# Nanobody changes at the interface with an SRP54-type GTP-binding domain

The target is a bacterial SRP54-type GTP-binding domain-containing protein.

Target sequence: MVKYFLQNIKVVSDWSKGRYHVFVGITGQGKSSSLVKLASHLVIKEKKKIAIVSCDTYKVGASEQLKIFSQILNVPFACIKSASQWSALEQKLKHYDRVLVDLPGKSLKTPSEVDLLFRFIPPFASKSVHYVQSILSKDQEAFEVARRFQQIGFHDVIFTHLDEAHHFGLLYNFQKEFGVPLHSFGTGSKVPEDYEPATKERVVDLIFKLTERKSHGISATAF

Starting nanobody, numbered sequentially along the chain: QVQLVQSGGGLVQAGGSLRLSCAASVRLSSIRLMGWYRQAPGKQRELVADITRYGSINYADSGKGRFTISRDNAKNTVYLQMNRLKPEDTAVYYCHAGYSGRYPSDAWGQGTQVTVSS

All structures and binding outcomes here come from computational predictions, and none has been measured.

## The loops around the target's Phe118 and Arg119

The first mutant is L33W/S100A. Leu33 in CDR1 rests against the target's Phe118 and Arg119, while Ser100 in CDR3 only grazes its Ile152. The pair is predicted to be severely damaging, and no reliable binding arrangement emerges. Tryptophan may be too bulky for the space leucine fills, but the two changes cannot be judged separately.

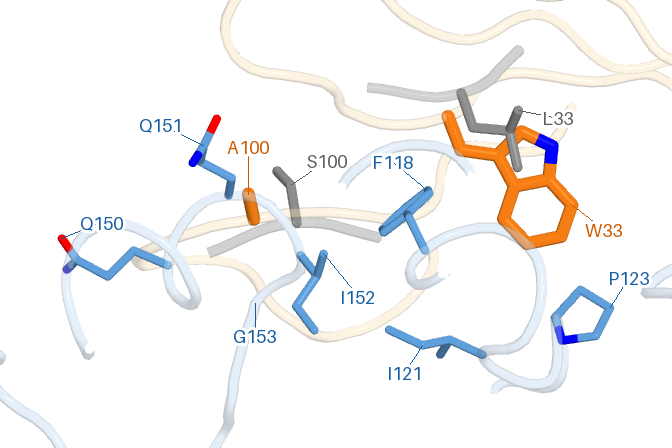
L33W/S100A near the target's Phe118 and Ile152, with old side chains in gray, new ones in orange and target residues in blue. Each close-up shows one of several predicted models, with close polar atoms joined by dashes; the description keeps to bonds found in a majority of the models.

D50V/Y99F also starts from the original nanobody. Asp50 in CDR2 forms a salt bridge with the target's Arg119. Tyr99 in CDR3 lies against the target's Phe118, Ile121, Lys127, Val129, Gly153 and His155, and hydrogen bonds to the backbone of its Ile152 and Gly153. Computed binding goes down sharply, and the complex cannot be modelled with confidence. Valine has no charge to offer and phenylalanine lacks the hydroxyl, so either loss could matter.

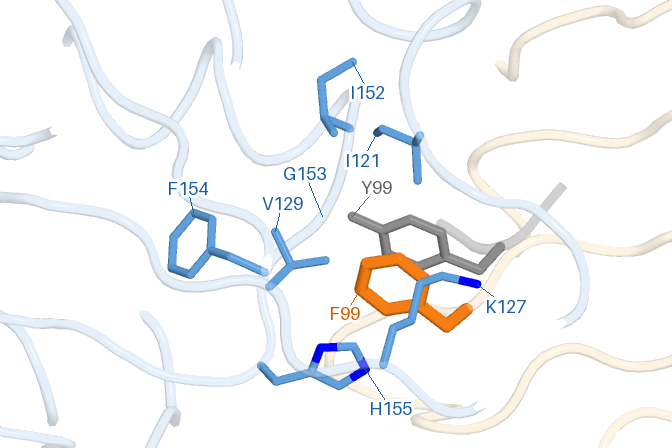
Y99F with the target's Lys127, Ile152, Gly153 and His155.

Y99L replaces that same well-connected tyrosine on its own. It is predicted to be tolerated, scoring level with the parent, meaning the best design so far, which stays in place. Leu99 retains only a glancing contact with the target's Phe118. The tyrosine's many contacts thus seem dispensable, which shifts suspicion for the previous result toward D50V.

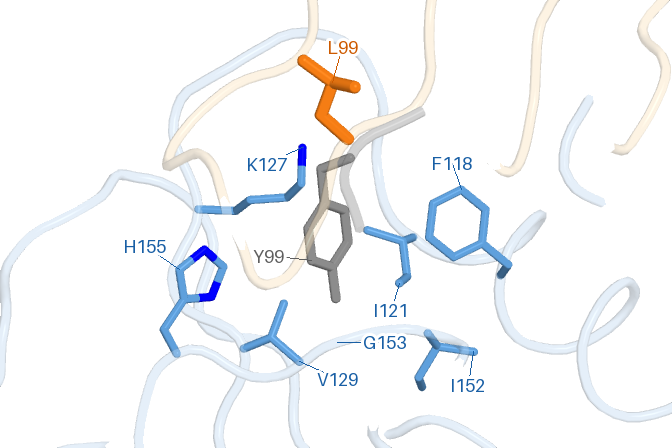
Y99L with the target's Phe118, Ile121 and Lys127.

R32H alters a CDR1 arginine that leans on the target's Val114 and Phe118 and hydrogen bonds to its Gln151 backbone. The mutant scores above the parent and takes its place. His32 keeps only the Phe118 contact, and the binder's Leu33 loses its own contact with that ring. Meanwhile, the binder's Tyr54 reaches the target's Val114 and Gln151, and its Gly101 forms a backbone hydrogen bond with the target's Ile152. The shorter side chain may let neighboring loops settle closer.

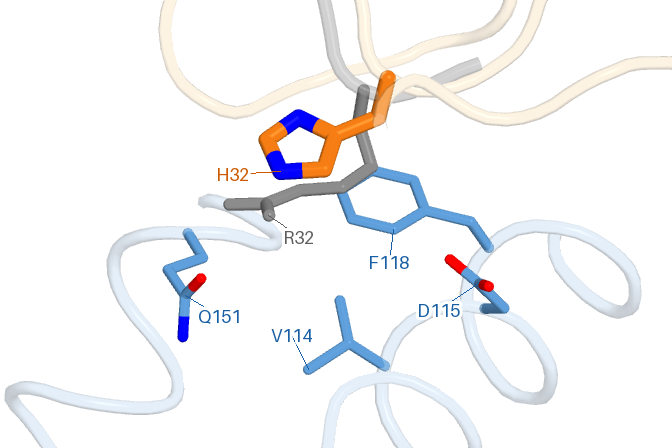
R32H with the target's Val114, Phe118 and Gln151.

D106M removes a CDR3 aspartate that touches the target's Pro123 and pairs with its Lys127. Computed binding is essentially unchanged, and the change is not kept. The nanobody shifts position, with Met106 lying against the target's Phe118, Ile121 and Pro123. The binder's Arg53 gains a salt bridge to the target's Asp115, while its Thr52 and Tyr54 lose hydrogen bonds. Hydrophobic contact and this rearrangement apparently offset the lost charge pair.

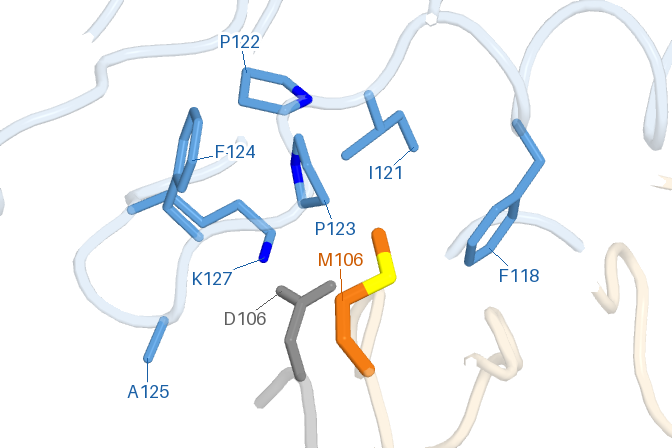
D106M with the target's Phe118, Ile121, Pro123 and Lys127.

S56D/S100G changes two loops. Ser56 in CDR2 hydrogen bonds to the target's Arg119 through both side chain and backbone, and Ser100 brushes the target's Phe118 and Ile152. The combination is predicted to be advantageous and becomes the parent, with His32 retained.

Asp56 keeps the backbone bond, adds a salt bridge to Arg119 and touches the target's Leu116, while Gly100 makes only faint contacts. The binder's His32 gains the target's Asp115 and Gln151, and Leu33 recovers Phe118, though the binder's Thr52 and Tyr54 give up hydrogen bonds. A second acid beside the arginine is an attractive explanation, but glycine's flexibility could also contribute.

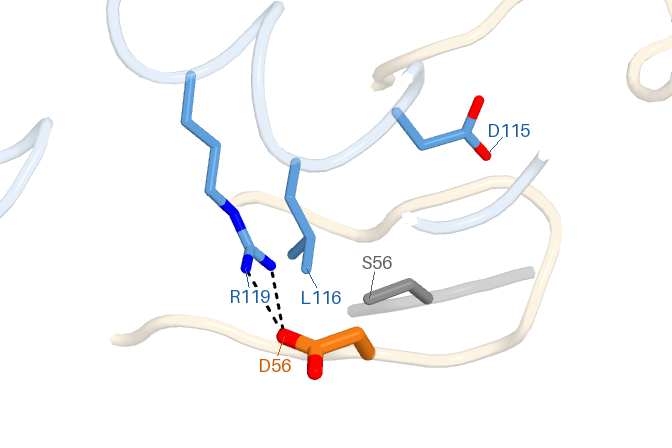
S56D with the target's Asp115, Leu116 and Arg119.

## CDR3 at the target's Phe154, and CDR2 at its Asp115

Y103G strips the side chain from a CDR3 tyrosine that sits against the target's Phe154 and His155. The mutant scores far below the parent. Gly103 makes no consistent contact, and the binder's Arg102 loses its backbone hydrogen bond to Phe154. More distant bonds, from the binder's His32 and Arg53 to the target's Gln151 and Asp115, disappear too. The ring probably steadies CDR3, and through it the wider interface.

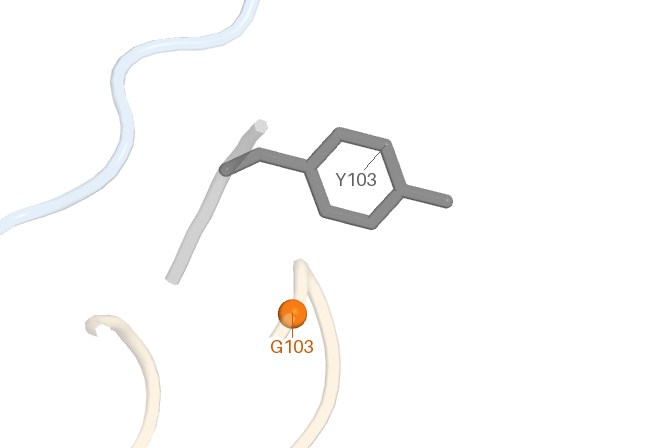
Y103G, with the old binder laid onto the new pose and no target residue near enough to draw.

R53P/D56G replaces two charged CDR2 residues. Arg53 holds the target's Asp115 through a salt bridge, close contact and a backbone hydrogen bond, while Asp56 engages the target's Leu116 and Arg119. Computed binding falls steeply. Pro53 has no stable contact, and Gly56 keeps only the backbone bond to Arg119. Losing two salt bridges is a plausible cause, and proline also lacks a backbone NH to donate, but each change's share is unknown.

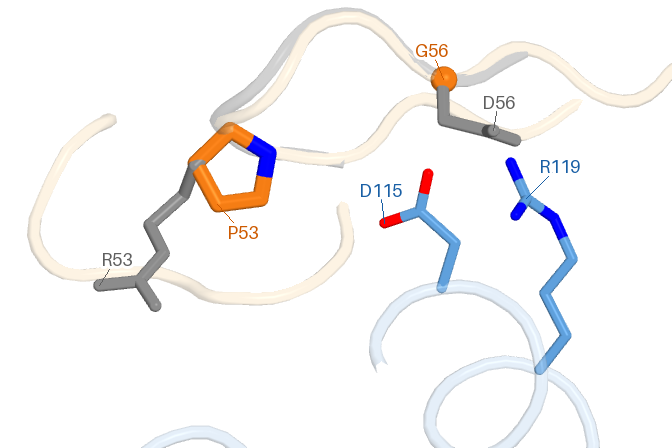
R53P/D56G with the target's Asp115 and Arg119, the old binder laid onto the new pose.

Y103F returns to the tyrosine against the target's Phe154 and His155, this time removing only its hydroxyl. It is predicted to be tolerated, with no gain to carry forward. Phe103 touches the same two residues. Taken with the glycine mutant, this suggests that the ring does the work and the hydroxyl adds little.

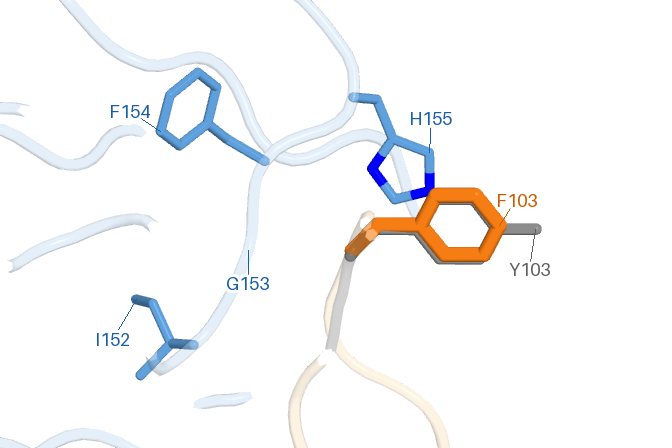
Y103F with the target's Phe154 and His155.

D50Y/D56G removes both binder aspartates that pair with the target's Arg119, including Asp56's contact with the target's Leu116. The prediction is heavily damaging, leaving no trustworthy model of the complex. The arginine probably needs an acidic partner, although crowding by tyrosine or loosening of the loop by glycine could also be responsible.

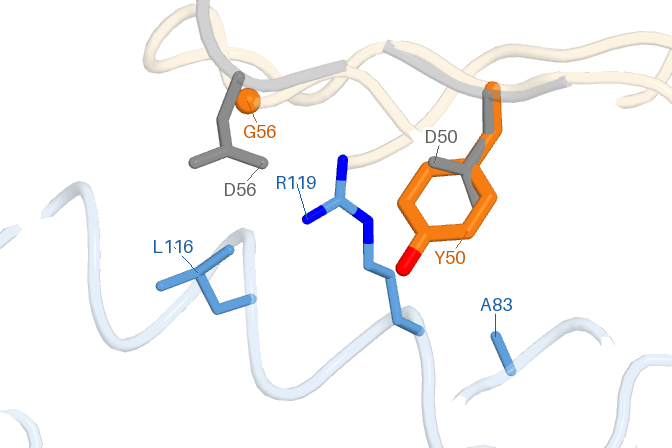
D50Y/D56G with the target's Ala83, Leu116 and Arg119, the mutant laid onto the parent's pose.

T52W enlarges a CDR2 threonine that sits against the target's Asp115. This single change scores far below the parent, and the nanobody finds no convincing placement. Thr52 lies among the binder residues that grip the helix carrying Asp115 and Arg119, where there is probably too little room for an indole ring.

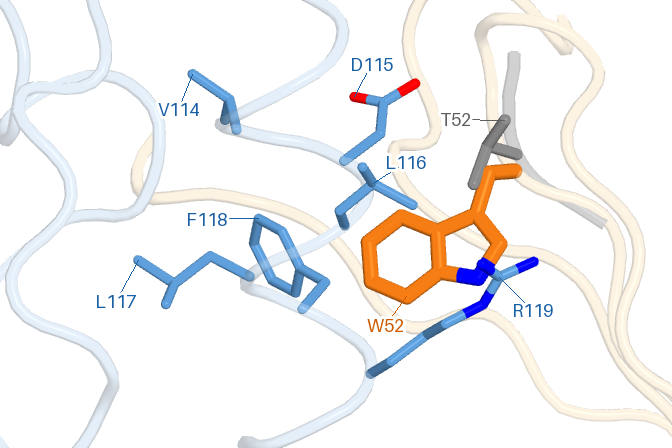
T52W with the target's Asp115, Phe118 and Arg119, the mutant laid onto the parent's pose.

## CDR2 and CDR3 near the target's Phe118, Arg119 and Ile152

G100E adds a side chain where the CDR3 glycine only skims the target's Phe118, Gln151 and Ile152. Computed binding goes down. Glu100 does make fuller contact with Gln151 and Ile152, but the binder's His32 loses the target's Asp115, Leu33 loses Phe118, and Arg102 loses its backbone bond to the target's Phe154. The longer, charged side chain seems to displace more useful contacts than it supplies.

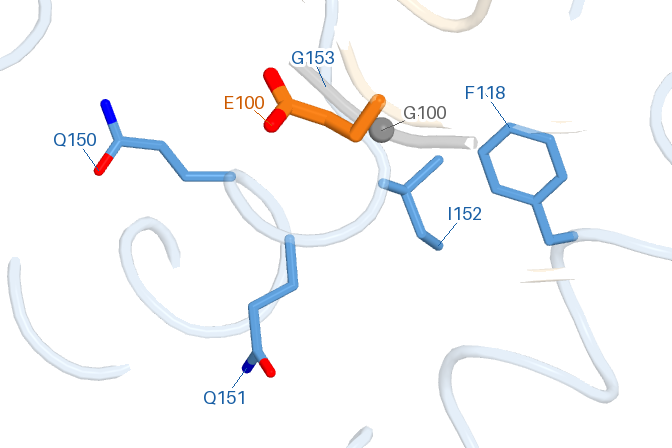
G100E with the target's Phe118, Gln151 and Ile152.

N58D puts a charge on an asparagine just past the CDR2 turn, now only loosely touching the target's Ser82, Ala83, Ser84 and Arg119. The mutant scores about the same as the parent and is set aside. Asp58 grazes Ser82 and Arg119 without forming a salt bridge. With the binder's Asp50 and Asp56 already paired to that arginine, another acid may have little to add.

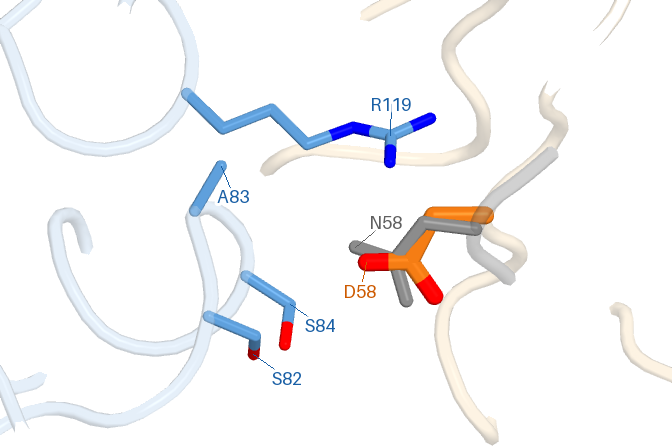
N58D with the target's Ser82, Ser84 and Arg119.

Y99I revisits Tyr99, which in the current parent makes only marginal contact with the target's Phe118. The change is predicted to be neutral, so tyrosine stays. Ile99 is similarly peripheral. Elsewhere, the binder's Asn58 and Gly101 gain contacts with the target's Arg119 and Ile152, respectively, while Leu33 loses Phe118. As with leucine, the result suggests that this position does not need a ring.

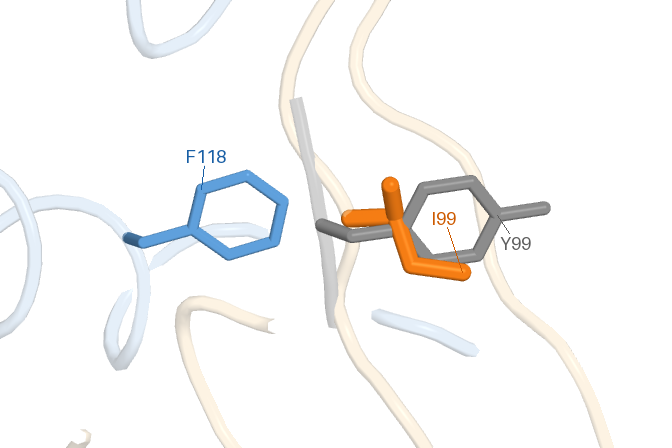
Y99I with the target's Phe118.

I57F swaps a CDR2 isoleucine that just brushes the target's Arg119 for an aromatic residue. It is predicted to be damaging. Phe57 touches the arginine just as lightly, so the contacts do not explain the drop.

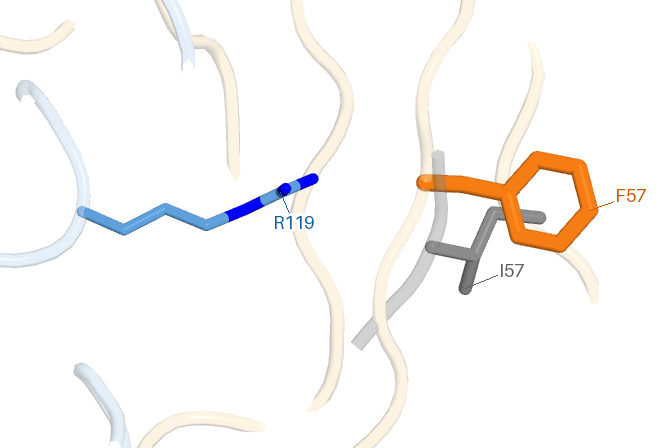
I57F with the target's Arg119.

G98S adds a small polar side chain to a CDR3 glycine at the fringe of the target's Phe118. Computed binding goes up, and the change is kept. Ser98 still only grazes Phe118, while the binder's Tyr37 and His96 lose contact with the target's Pro123, and its Pro104 loses Phe118. These contacts do not account for the gain, though serine might restrict the loop to a favorable shape.

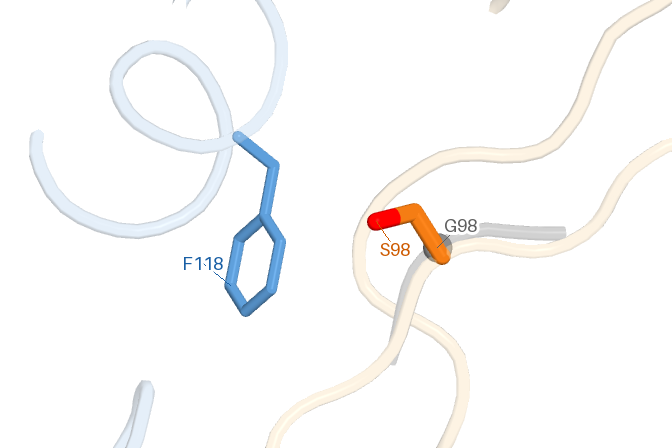
G98S with the target's Phe118.

## The whole interface

The best design carries R32H/S56D/G98S/S100G. It scores far above the starting nanobody, with a confidently predicted interface.

Final sequence: QVQLVQSGGGLVQAGGSLRLSCAASVRLSSIHLMGWYRQAPGKQRELVADITRYGDINYADSGKGRFTISRDNAKNTVYLQMNRLKPEDTAVYYCHASYGGRYPSDAWGQGTQVTVSS

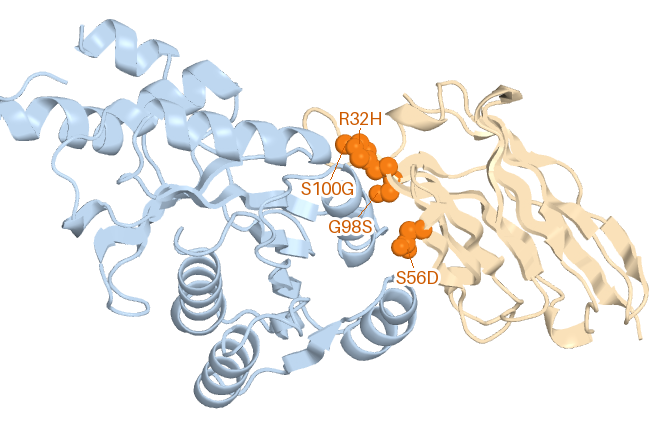
The final complex, with the target in pale blue, the binder in pale orange and side chains that differ from the start as orange spheres.

The predictions favor a binder that matches both charges on the target's Asp115–Arg119 helix. In CDR2, that means aspartates at 50 and 56 for Arg119, arginine at 53 for Asp115, and a compact threonine at 52. The evidence for the charged positions comes from double mutants, so their individual importance is uncertain. In CDR1, histidine is preferred to arginine at 32, and it joins Leu33 against the target's Phe118.

In CDR3, the predictions favor tyrosine or phenylalanine at 103, beside the target's His155, with the binder's Arg102 backbone bonded to the target's Phe154. Small residues suit 98 and 100, where the best design has serine and glycine. There is more freedom at 99, which accepts leucine or isoleucine, at 106, which accepts methionine, and at 58 in CDR2, which accepts aspartate.

The modelled results argue against tryptophan at 52, phenylalanine at 57, glutamate at 100 and glycine at 103. Tryptophan at 33 and removal of the CDR2 charges are also best avoided, though these were only tried in combinations.